Researcher: The target is the PD-(D/E)XK nuclease-like domain-containing protein from Limibacter armeniacum.

Target sequence: MLKVNYKIITMPEEDYRHLPALSNSDLTVAKHLLAGIPHNKPMAAFRFGRAVHMCLLEPERWKHHAQTTDTETALKVELLANAARQNEALVKLLAKCYTRKEQVVLWQDPITGIDCKARIDLLRERQLVADLKTTRVASLEGFISDAERFDYDRQMAFYGMAIQPKRYLLAGTSKKKLGSVYFISLAQDDHFILRGKQKVAAIIRALQKQPAVLRQVLEARNP

Starting minibinder: DLAKLLANNPESFKAFLKVIKEFKKDYADENGNMTEESRKDFLEQLKELFRYFVELMRARERAR

Computed backbone of the complex, before any changes:
Amino acid sequence: MLKVNYKIITMPEEDYRHLPALSNSDLTVAKHLLAGIPHNKPMAAFRFGRAVHMCLLEPERWKHHAQTTDTETALKVELLANAARQNEALVKLLAKCYTRKEQVVLWQDPITGIDCKARIDLLRERQLVADLKTTRVASLEGFISDAERFDYDRQMAFYGMAIQPKRYLLAGTSKKKLGSVYFISLAQDDHFILRGKQKVAAIIRALQKQPAVLRQVLEARNP
Amino acid sequence: DLAKLLANNPESFKAFLKVIKEFKKDYADENGNMTEESRKDFLEQLKELFRYFVELMRARERAR
Repeated sequence: MLKVNYKIITMPEEDYRHLPALSNSDLTVAKHLLAGIPHNKPMAAFRFGRAVHMCLLEPERWKHHAQTTDTETALKVELLANAARQNEALVKLLAKCYTRKEQVVLWQDPITGIDCKARIDLLRERQLVADLKTTRVASLEGFISDAERFDYDRQMAFYGMAIQPKRYLLAGTSKKKLGSVYFISLAQDDHFILRGKQKVAAIIRALQKQPAVLRQVLEARNP
Repeated sequence: DLAKLLANNPESFKAFLKVIKEFKKDYADENGNMTEESRKDFLEQLKELFRYFVELMRARERAR
């Protein structure tokens, strides 16, 4: 097994977005470009999900951000976050004192030399990578289907390249069934994670062979 | 004193009514029609949504 050297840093989200390295969202853009299909990002849903993450993981930052957010959107975020905080398992996850939140992780793929970055919701080095999702589904089965549709296997495996956790956790907060949080917990050798590793490797190797596509991907994310 | 709480937070209550309108769409078809089961589910979740709203408003008033 190749050893991956990595670095964990606290930095503002804006600085993270401008780092000249490949992210999981860049892998999505690359997937679409390599397949010759257009990539459309639903910006309203993306912004809402980020706001809910901020409210749950960075409540002081949320207070500042809410001052420039329209009243309806801020209320939606706070209502969903408040409902999610009624879930005992989620609260315990968020309260664990050694879990690092919203940390930037930088590494280089040892095979291709491509620089990679991630901003991971919750991590404990070599133990846990966890990602919070907002979801419109009202069941665990629906959330598992979301995980298949949206390449959450690829995302978790991408983070695992650096952190090498024993366990991966996806936590889906339901926008429809308030207070419900659906958990997908996976060991490092789970088929879901192994499949995600294959997806990551395929995209990164294709980008190595096509530097123009890699440049396009890195330039396209400049919002 | 719920009436007083709502009277003290008029912009938040106005925003909440808009949130309810959007929330209802998750239970209705594209024509705004609901099955009986969907209507019951919506009303159950609306009770929870209102409870969370009242708690948020009370928390804000305590912070003033």

Modeller: All structures and binding changes here are computational predictions, not measurements.

Researcher: In the binder's second helix, K18 rests against target E72, and V19 against target K76. What's the likely effect of K18N+V19I?

Modeller: Likely a gain in binding, so this becomes the current lead. N18 only grazes E72, while I19 reaches target E72, L75, K76 and L79, although binder F16 loses L75. The larger hydrophobic side chain may fill the space along that target helix better, but the mutations come together, so neither gets sole credit.

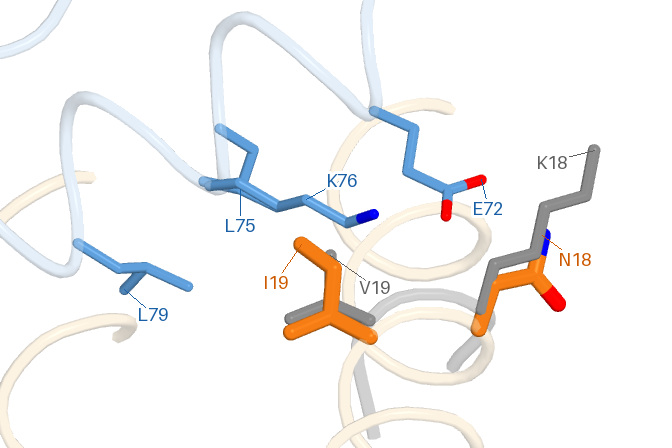
K18N+V19I beside target E72, L75, K76 and L79, with old side chains gray, new ones orange and target residues blue. Here and below, any dashes link polar atoms that lie close in one sampled model; the text follows the consensus of the predictions, so the two can differ.

Researcher: R60, in the binder's third helix, forms a salt bridge with target E78. Is R60N worth pursuing for binding?

Modeller: Not for binding, which is predicted to stay about the same, so the lead keeps R60. N60 has no stable partner, while binder E22 pairs with target K76 and nears the like charge of target E72. The original bridge may add little, as is common where water competes for charges.

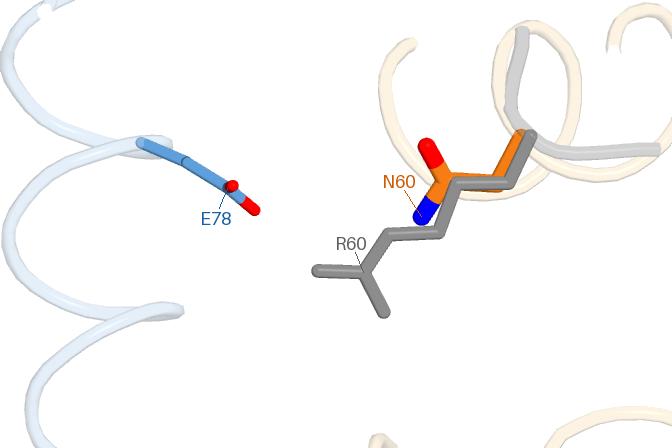
R60N beside target E78.

Researcher: Binder I19 touches target E72, L75, K76 and L79, F53 touches L75, and R60 pairs with E78. What happens to binding with I19F+F53W+R60A?

Modeller: It likely drops sharply, and the lead stands. F19 retains only K76 and L79, W53 still meets L75, and A60 loses the bridge. Since R60N is tolerated, I suspect the bulkier rings fit poorly, though neither is tested alone.

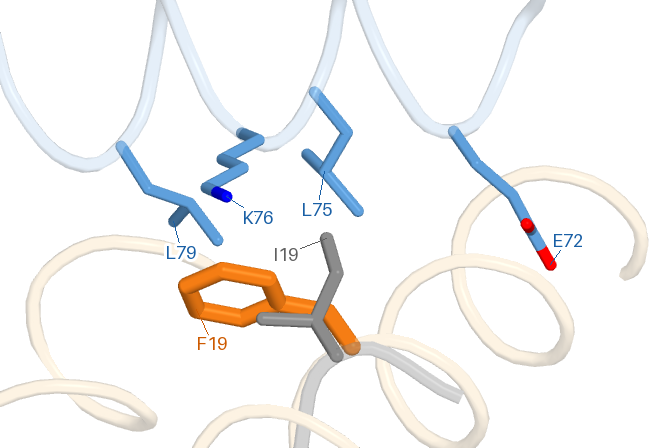
I19F beside target E72, L75, K76 and L79.

Researcher: A15, in the second helix, sits against target T71 and E72. Predict the consequence of A15F for target engagement.

Modeller: Probably weaker engagement, so alanine stays. F15 touches the same residues, and binder N18 gains a hydrogen bond to E72. The contacts don't explain the loss, but a ring may be too large where the helices approach closely.

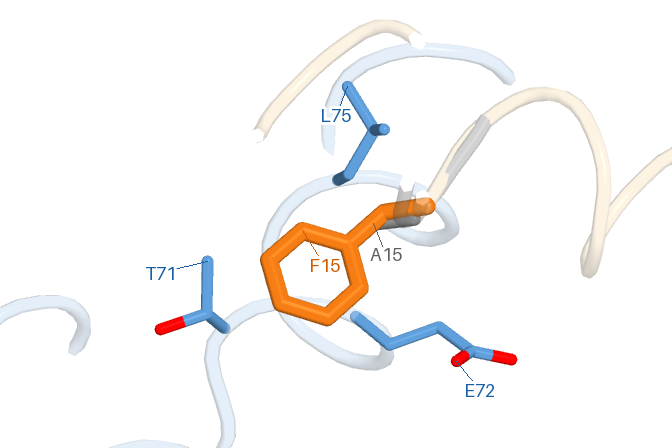
A15F beside target T71, E72 and L75.

Researcher: L56, in the third helix, contacts target E78, L79 and N82. Is L56I worse at binding than the current lead?

Modeller: No, it is predicted to be better, and becomes the lead. I56 keeps those neighbours and adds target L75. Binder Y52 trades target L178 for N82, and binder E22 again pairs with K76, near E72. Isoleucine branches closer to the backbone, which may suit the hydrophobic patch formed by L75 and L79.

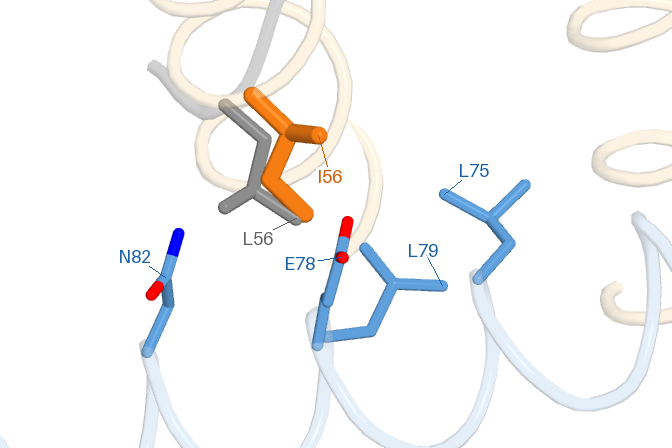
L56I beside target L75, E78, L79 and N82.

Researcher: Second-helix F23 lies against K176 and L178 in a target loop, while M34, in a binder loop, has no lasting contact. Is F23H+M34L harmful or helpful?

Modeller: Neither, by the prediction, so they aren't adopted. H23 loses L178 but stays against K176 and hydrogen-bonds to its backbone. L34 remains off the interface. The polar bond may offset the lost hydrophobic contact.

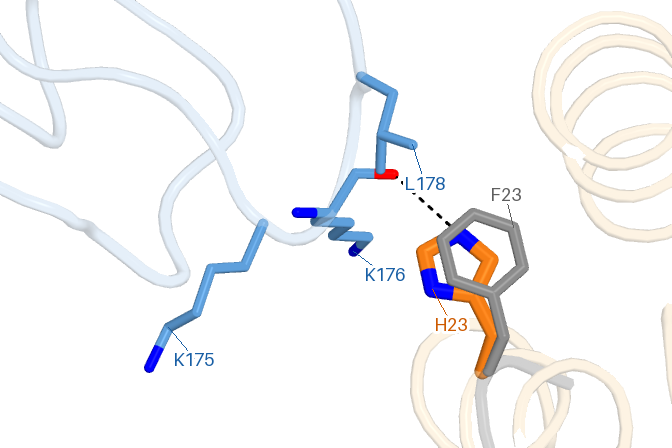
F23H beside target K175, K176 and L178.

Researcher: S12, early in the second helix, just brushes target T71 and L75. What's the likely effect of S12L?

Modeller: Likely no real change in binding, so serine stays. L12 settles against L75, but extra hydrophobic contact at this edge seems to bring little.

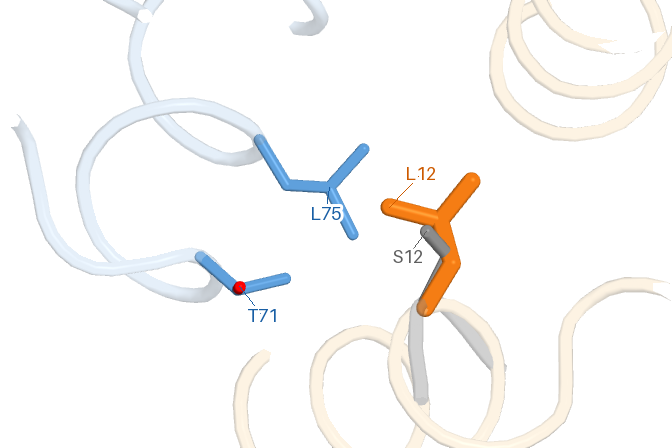
S12L beside target T71 and L75.

Researcher: Binder E22 pairs with target K76 near E72, and I56 touches target L75, E78, L79 and N82. Is E22R+I56F worth pursuing?

Modeller: No, it is predicted to bind worse. R22 replaces the salt bridge with a like charge near K76. F56 shifts to target T71, A74, L75 and E78, leaving L79 and N82. Binder F16 moves from L79 to L75, while Y27 loses its packing against target K176 and R60 its bridge. Repulsion, bulk or both could be responsible.

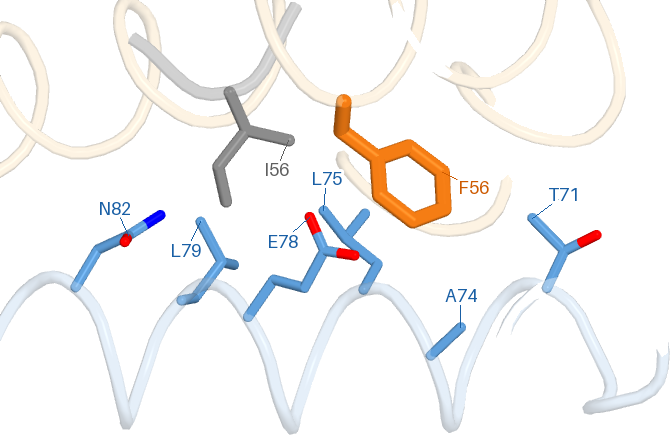
I56F beside target T71, A74, L75, E78, L79 and N82.

Researcher: Binder A15 meets target T71 and E72, while E22 and D26, on the same helix, form salt bridges with target K76 and R136. What happens to binding with A15S+E22Q+D26M?

Modeller: It likely falls a long way, and the lead is unchanged. The binder can't be placed reliably, so there are no new contacts to interpret. Removing both negative charges opposite basic residues is a plausible cause, but serine could contribute.

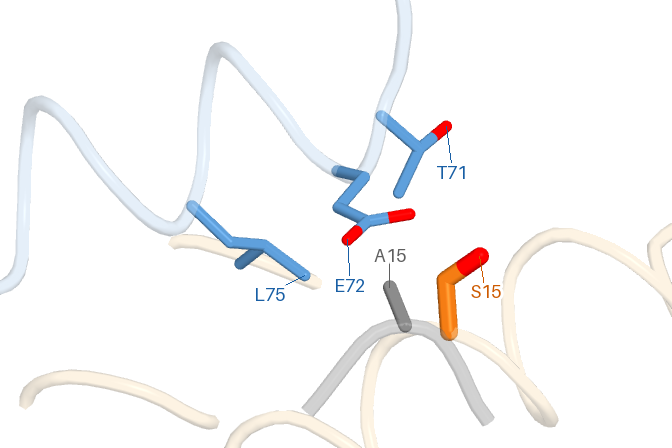
A15S beside target T71, E72 and L75.

Researcher: Binder F23 contacts target K176 and L178, and F53 contacts target L75. Predict the consequence of F23Y+F53M for engagement.

Modeller: Probably much weaker engagement, so both phenylalanines stay. Y23 keeps its neighbours and adds target K175, hydrogen-bonding to its backbone. M53 reaches L75 and L79, while binder F16 loses L79. The added contacts don't account for so large a loss. Position 53 changes in another poor design too, so its phenylalanine may matter, but that isn't isolated.

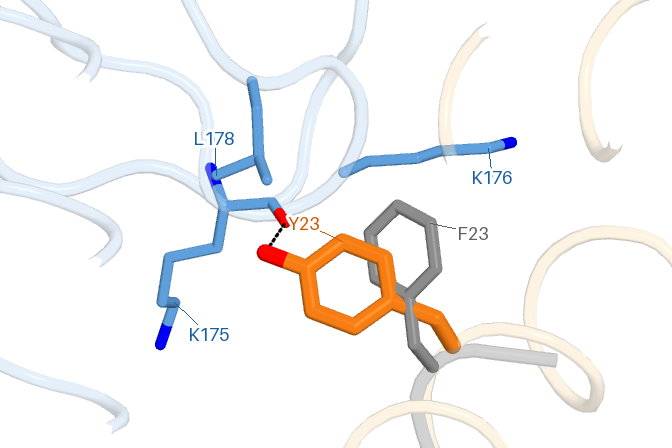
F23Y beside target K175, K176 and L178.

Researcher: Back at the bridge between binder R60 and target E78, is R60I worse at binding than the lead?

Modeller: No, it is predicted to be equivalent, and the lead stands. I60 makes no lasting contact. With both a polar and a hydrophobic replacement tolerated, that bridge looks dispensable.

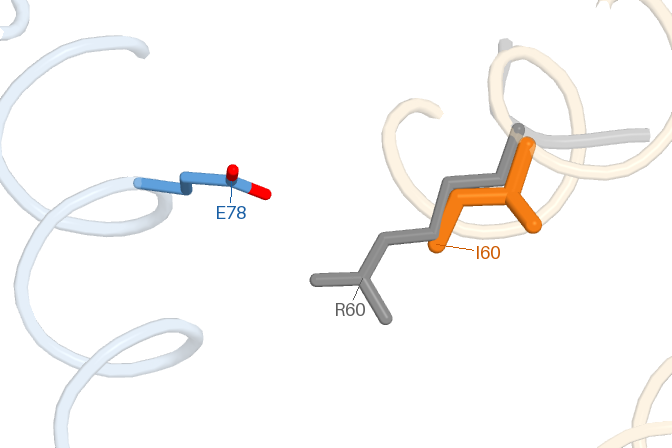
R60I beside target E78.

Researcher: L43, in the third helix, has no regular contact with the target. Is L43E harmful or helpful?

Modeller: Neither, apparently, as modelled binding holds level, and leucine stays. E43 doesn't engage the target either, which probably explains why the added charge matters so little.

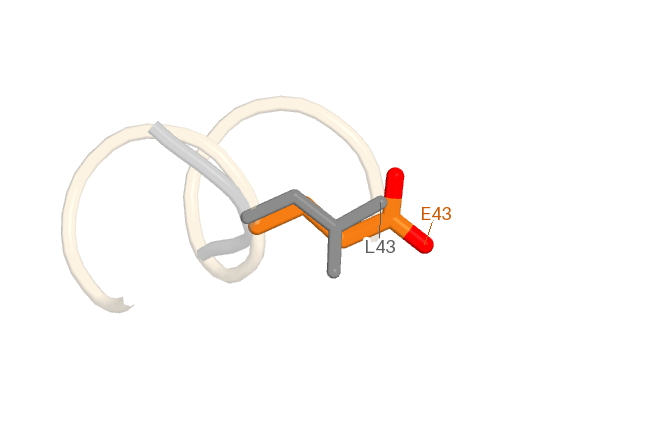
L43E, with no target residue close enough to be drawn.

Researcher: Binder E11 grazes target T71, I19 spans E72, L75, K76 and L79, and third-helix Y52 touches N82, A83 and Q86. What's the likely effect of E11D+I19V+Y52F?

Modeller: Likely no real change in binding, so none is kept. D11 still grazes T71, and F52 keeps the same neighbours without a hydroxyl. V19 retains only K76, but binder F16 regains L75, perhaps compensating. So isoleucine at 19 isn't essential in every setting.

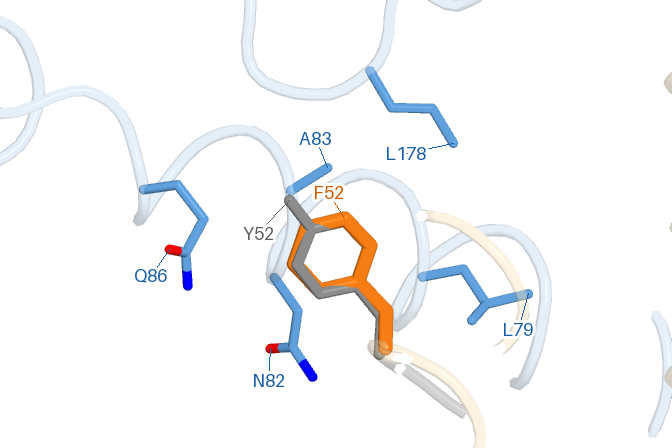
Y52F beside target L79, N82, A83, Q86 and L178.

Researcher: Returning to binder A15, against target T71 and E72, is A15I worth pursuing?

Modeller: No, its predicted binding is worse. I15 touches the same residues, while binder E22 moves away from target K76 and E72. Phenylalanine and isoleucine each lose on their own, suggesting this spot has room only for something small.

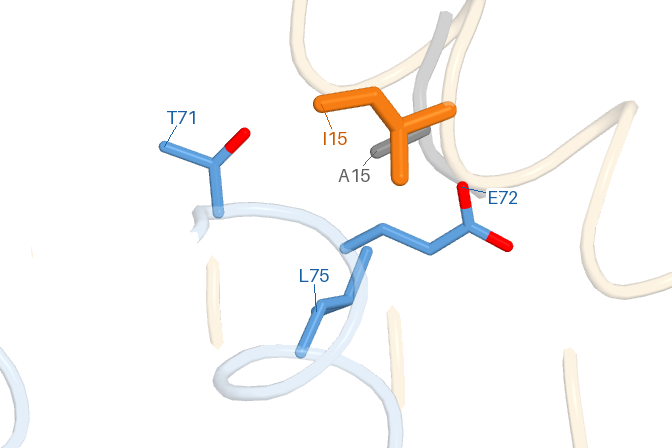
A15I beside target T71, E72 and L75.

Researcher: In the third helix, Y52 lies against target N82, A83 and Q86, and M57 skims L75. What happens to binding with Y52A+M57R?

Modeller: It likely stays put, as does the lead. A52 keeps only N82, and R57 has no stable contact. Binder L49 loses target L79 and I56 loses L75, but F16 picks up L75, and binder E48 reaches A83 and L178. That rearrangement may make up for the missing ring.

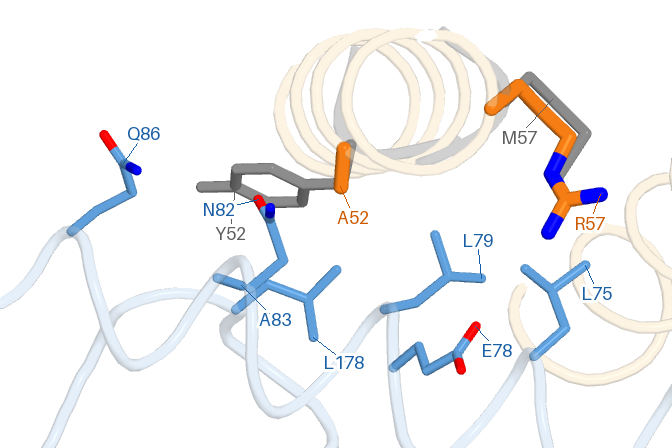
Y52A+M57R beside target L75, E78, L79, N82, A83, Q86 and L178.

Researcher: Binder F23 contacts target K176 and L178. In the third helix, Q45 lies against target K177 and hydrogen-bonds to the L178 backbone, while E55 brushes N82. Predict the consequence of F23H+Q45E+E55Q.

Modeller: Probably stronger engagement, making this the new lead. H23 again trades L178 for a hydrogen bond to the K176 backbone, and E45 keeps the glutamine's contacts. Q55 hydrogen-bonds to target N82 and Q86, and binder R51 to Q86, although L49 loses L79 and Y52 loses N82. The new polar bonds may help, as may a negative charge beside the lysine-rich loop. F23H is neutral alongside M34L, which hints at the other mutations without isolating either.

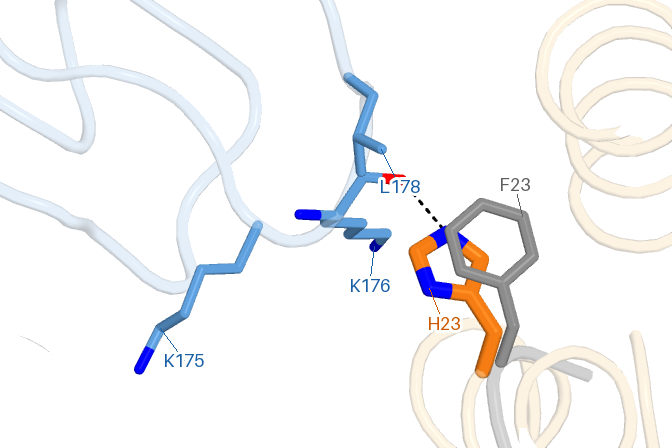
F23H beside target K175, K176 and L178.

Researcher: Binder E11 now rests against target T71, I19 still spans E72, L75, K76 and L79, and R51 bonds to Q86. Is E11V+I19V+R51W worse at binding than the lead?

Modeller: Yes, far worse in the prediction, so it is dropped. V11 keeps T71, V19 holds only K76 and L79, and W51 touches Q86 without the hydrogen bond. Binder F16 loses L79, and D26 and Y27 lose their hydrogen bonds to target K176. Since I19V is tolerated in an earlier combination, the lost polar bonds may matter more.

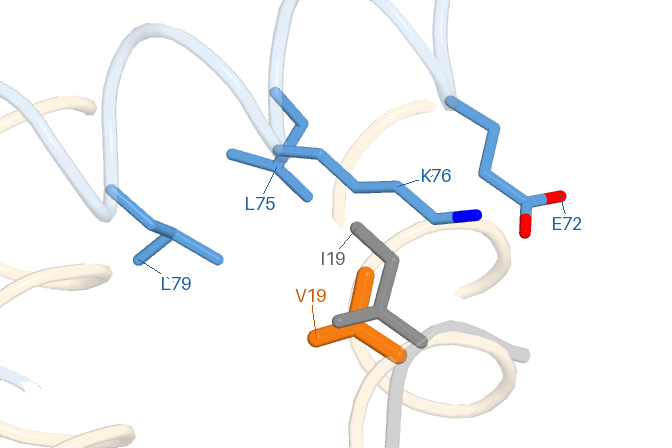
I19V beside target E72, L75, K76 and L79.

Researcher: Binder I19 has those same neighbours, and E45 touches target K177 and bonds to the L178 backbone. Is I19Q+E45G harmful or helpful?

Modeller: Very harmful to predicted binding, so the lead stands. Q19 keeps only K76 and L79, and G45 loses its hold on the loop. Binder H23 lets go of K176 and F16 of L79, although N18 gains E72 and L49 gains L79. A polar group may suit the leucine patch poorly, and glycine can also destabilize a helix, so both mutations are suspect.

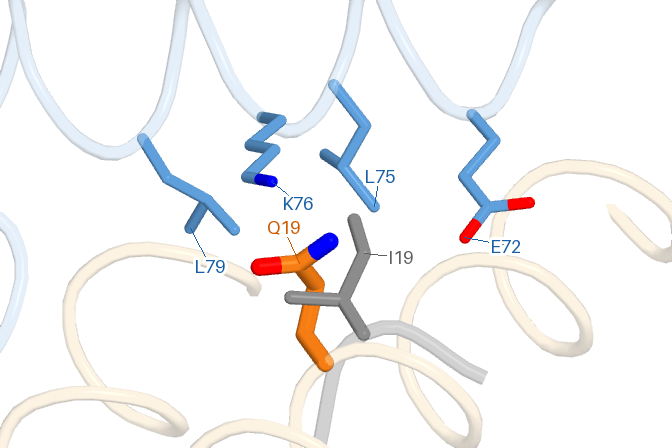
I19Q beside target E72, L75, K76 and L79.

Researcher: Which design comes out best overall?

Modeller: The one carrying K18N+V19I+F23H+Q45E+E55Q+L56I. It is predicted to bind far better than the start, with a confidently modelled interface.

Final sequence: DLAKLLANNPESFKAFLNIIKEHKKDYADENGNMTEESRKDFLEELKELFRYFVQIMRARERAR

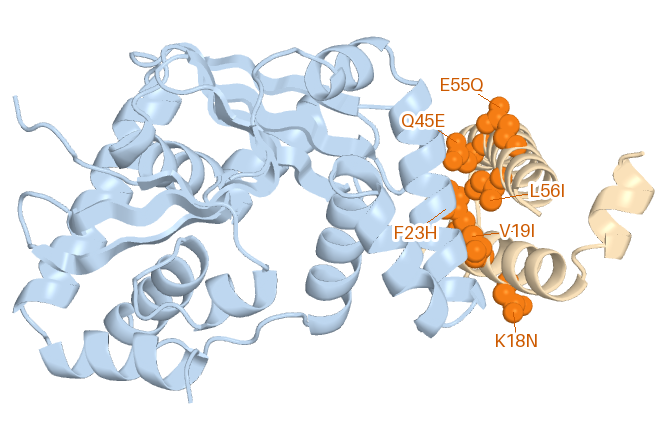
The final complex, with the target pale blue, the binder pale orange and side chains that differ from the start as orange spheres.

Researcher: What does this target want from a binder?

Modeller: The predictions favor medium-sized hydrophobic side chains along the target helix bearing L75 and L79: isoleucine at binder 56 and, less certainly, at 19, with F16 and F53 alongside and a small alanine at 15.

At the target's basic loop, the best design hydrogen-bonds to K176 through H23, D26 and Y27, and to the L178 backbone through E45, while D26 pairs with target R136. Binder R51 and Q55 supply hydrogen bonds to the target's N82 and Q86 patch. Support for these polar positions comes from combined mutations. Binder positions 12, 43, 52 and 60 look more forgiving.

The predictions argue against bulk at 15. More tentatively, they disfavor rings at 19 or 56, replacing F53, glutamine at 19, glycine at 45, and removing the acidic side chains that face target K76 and R136.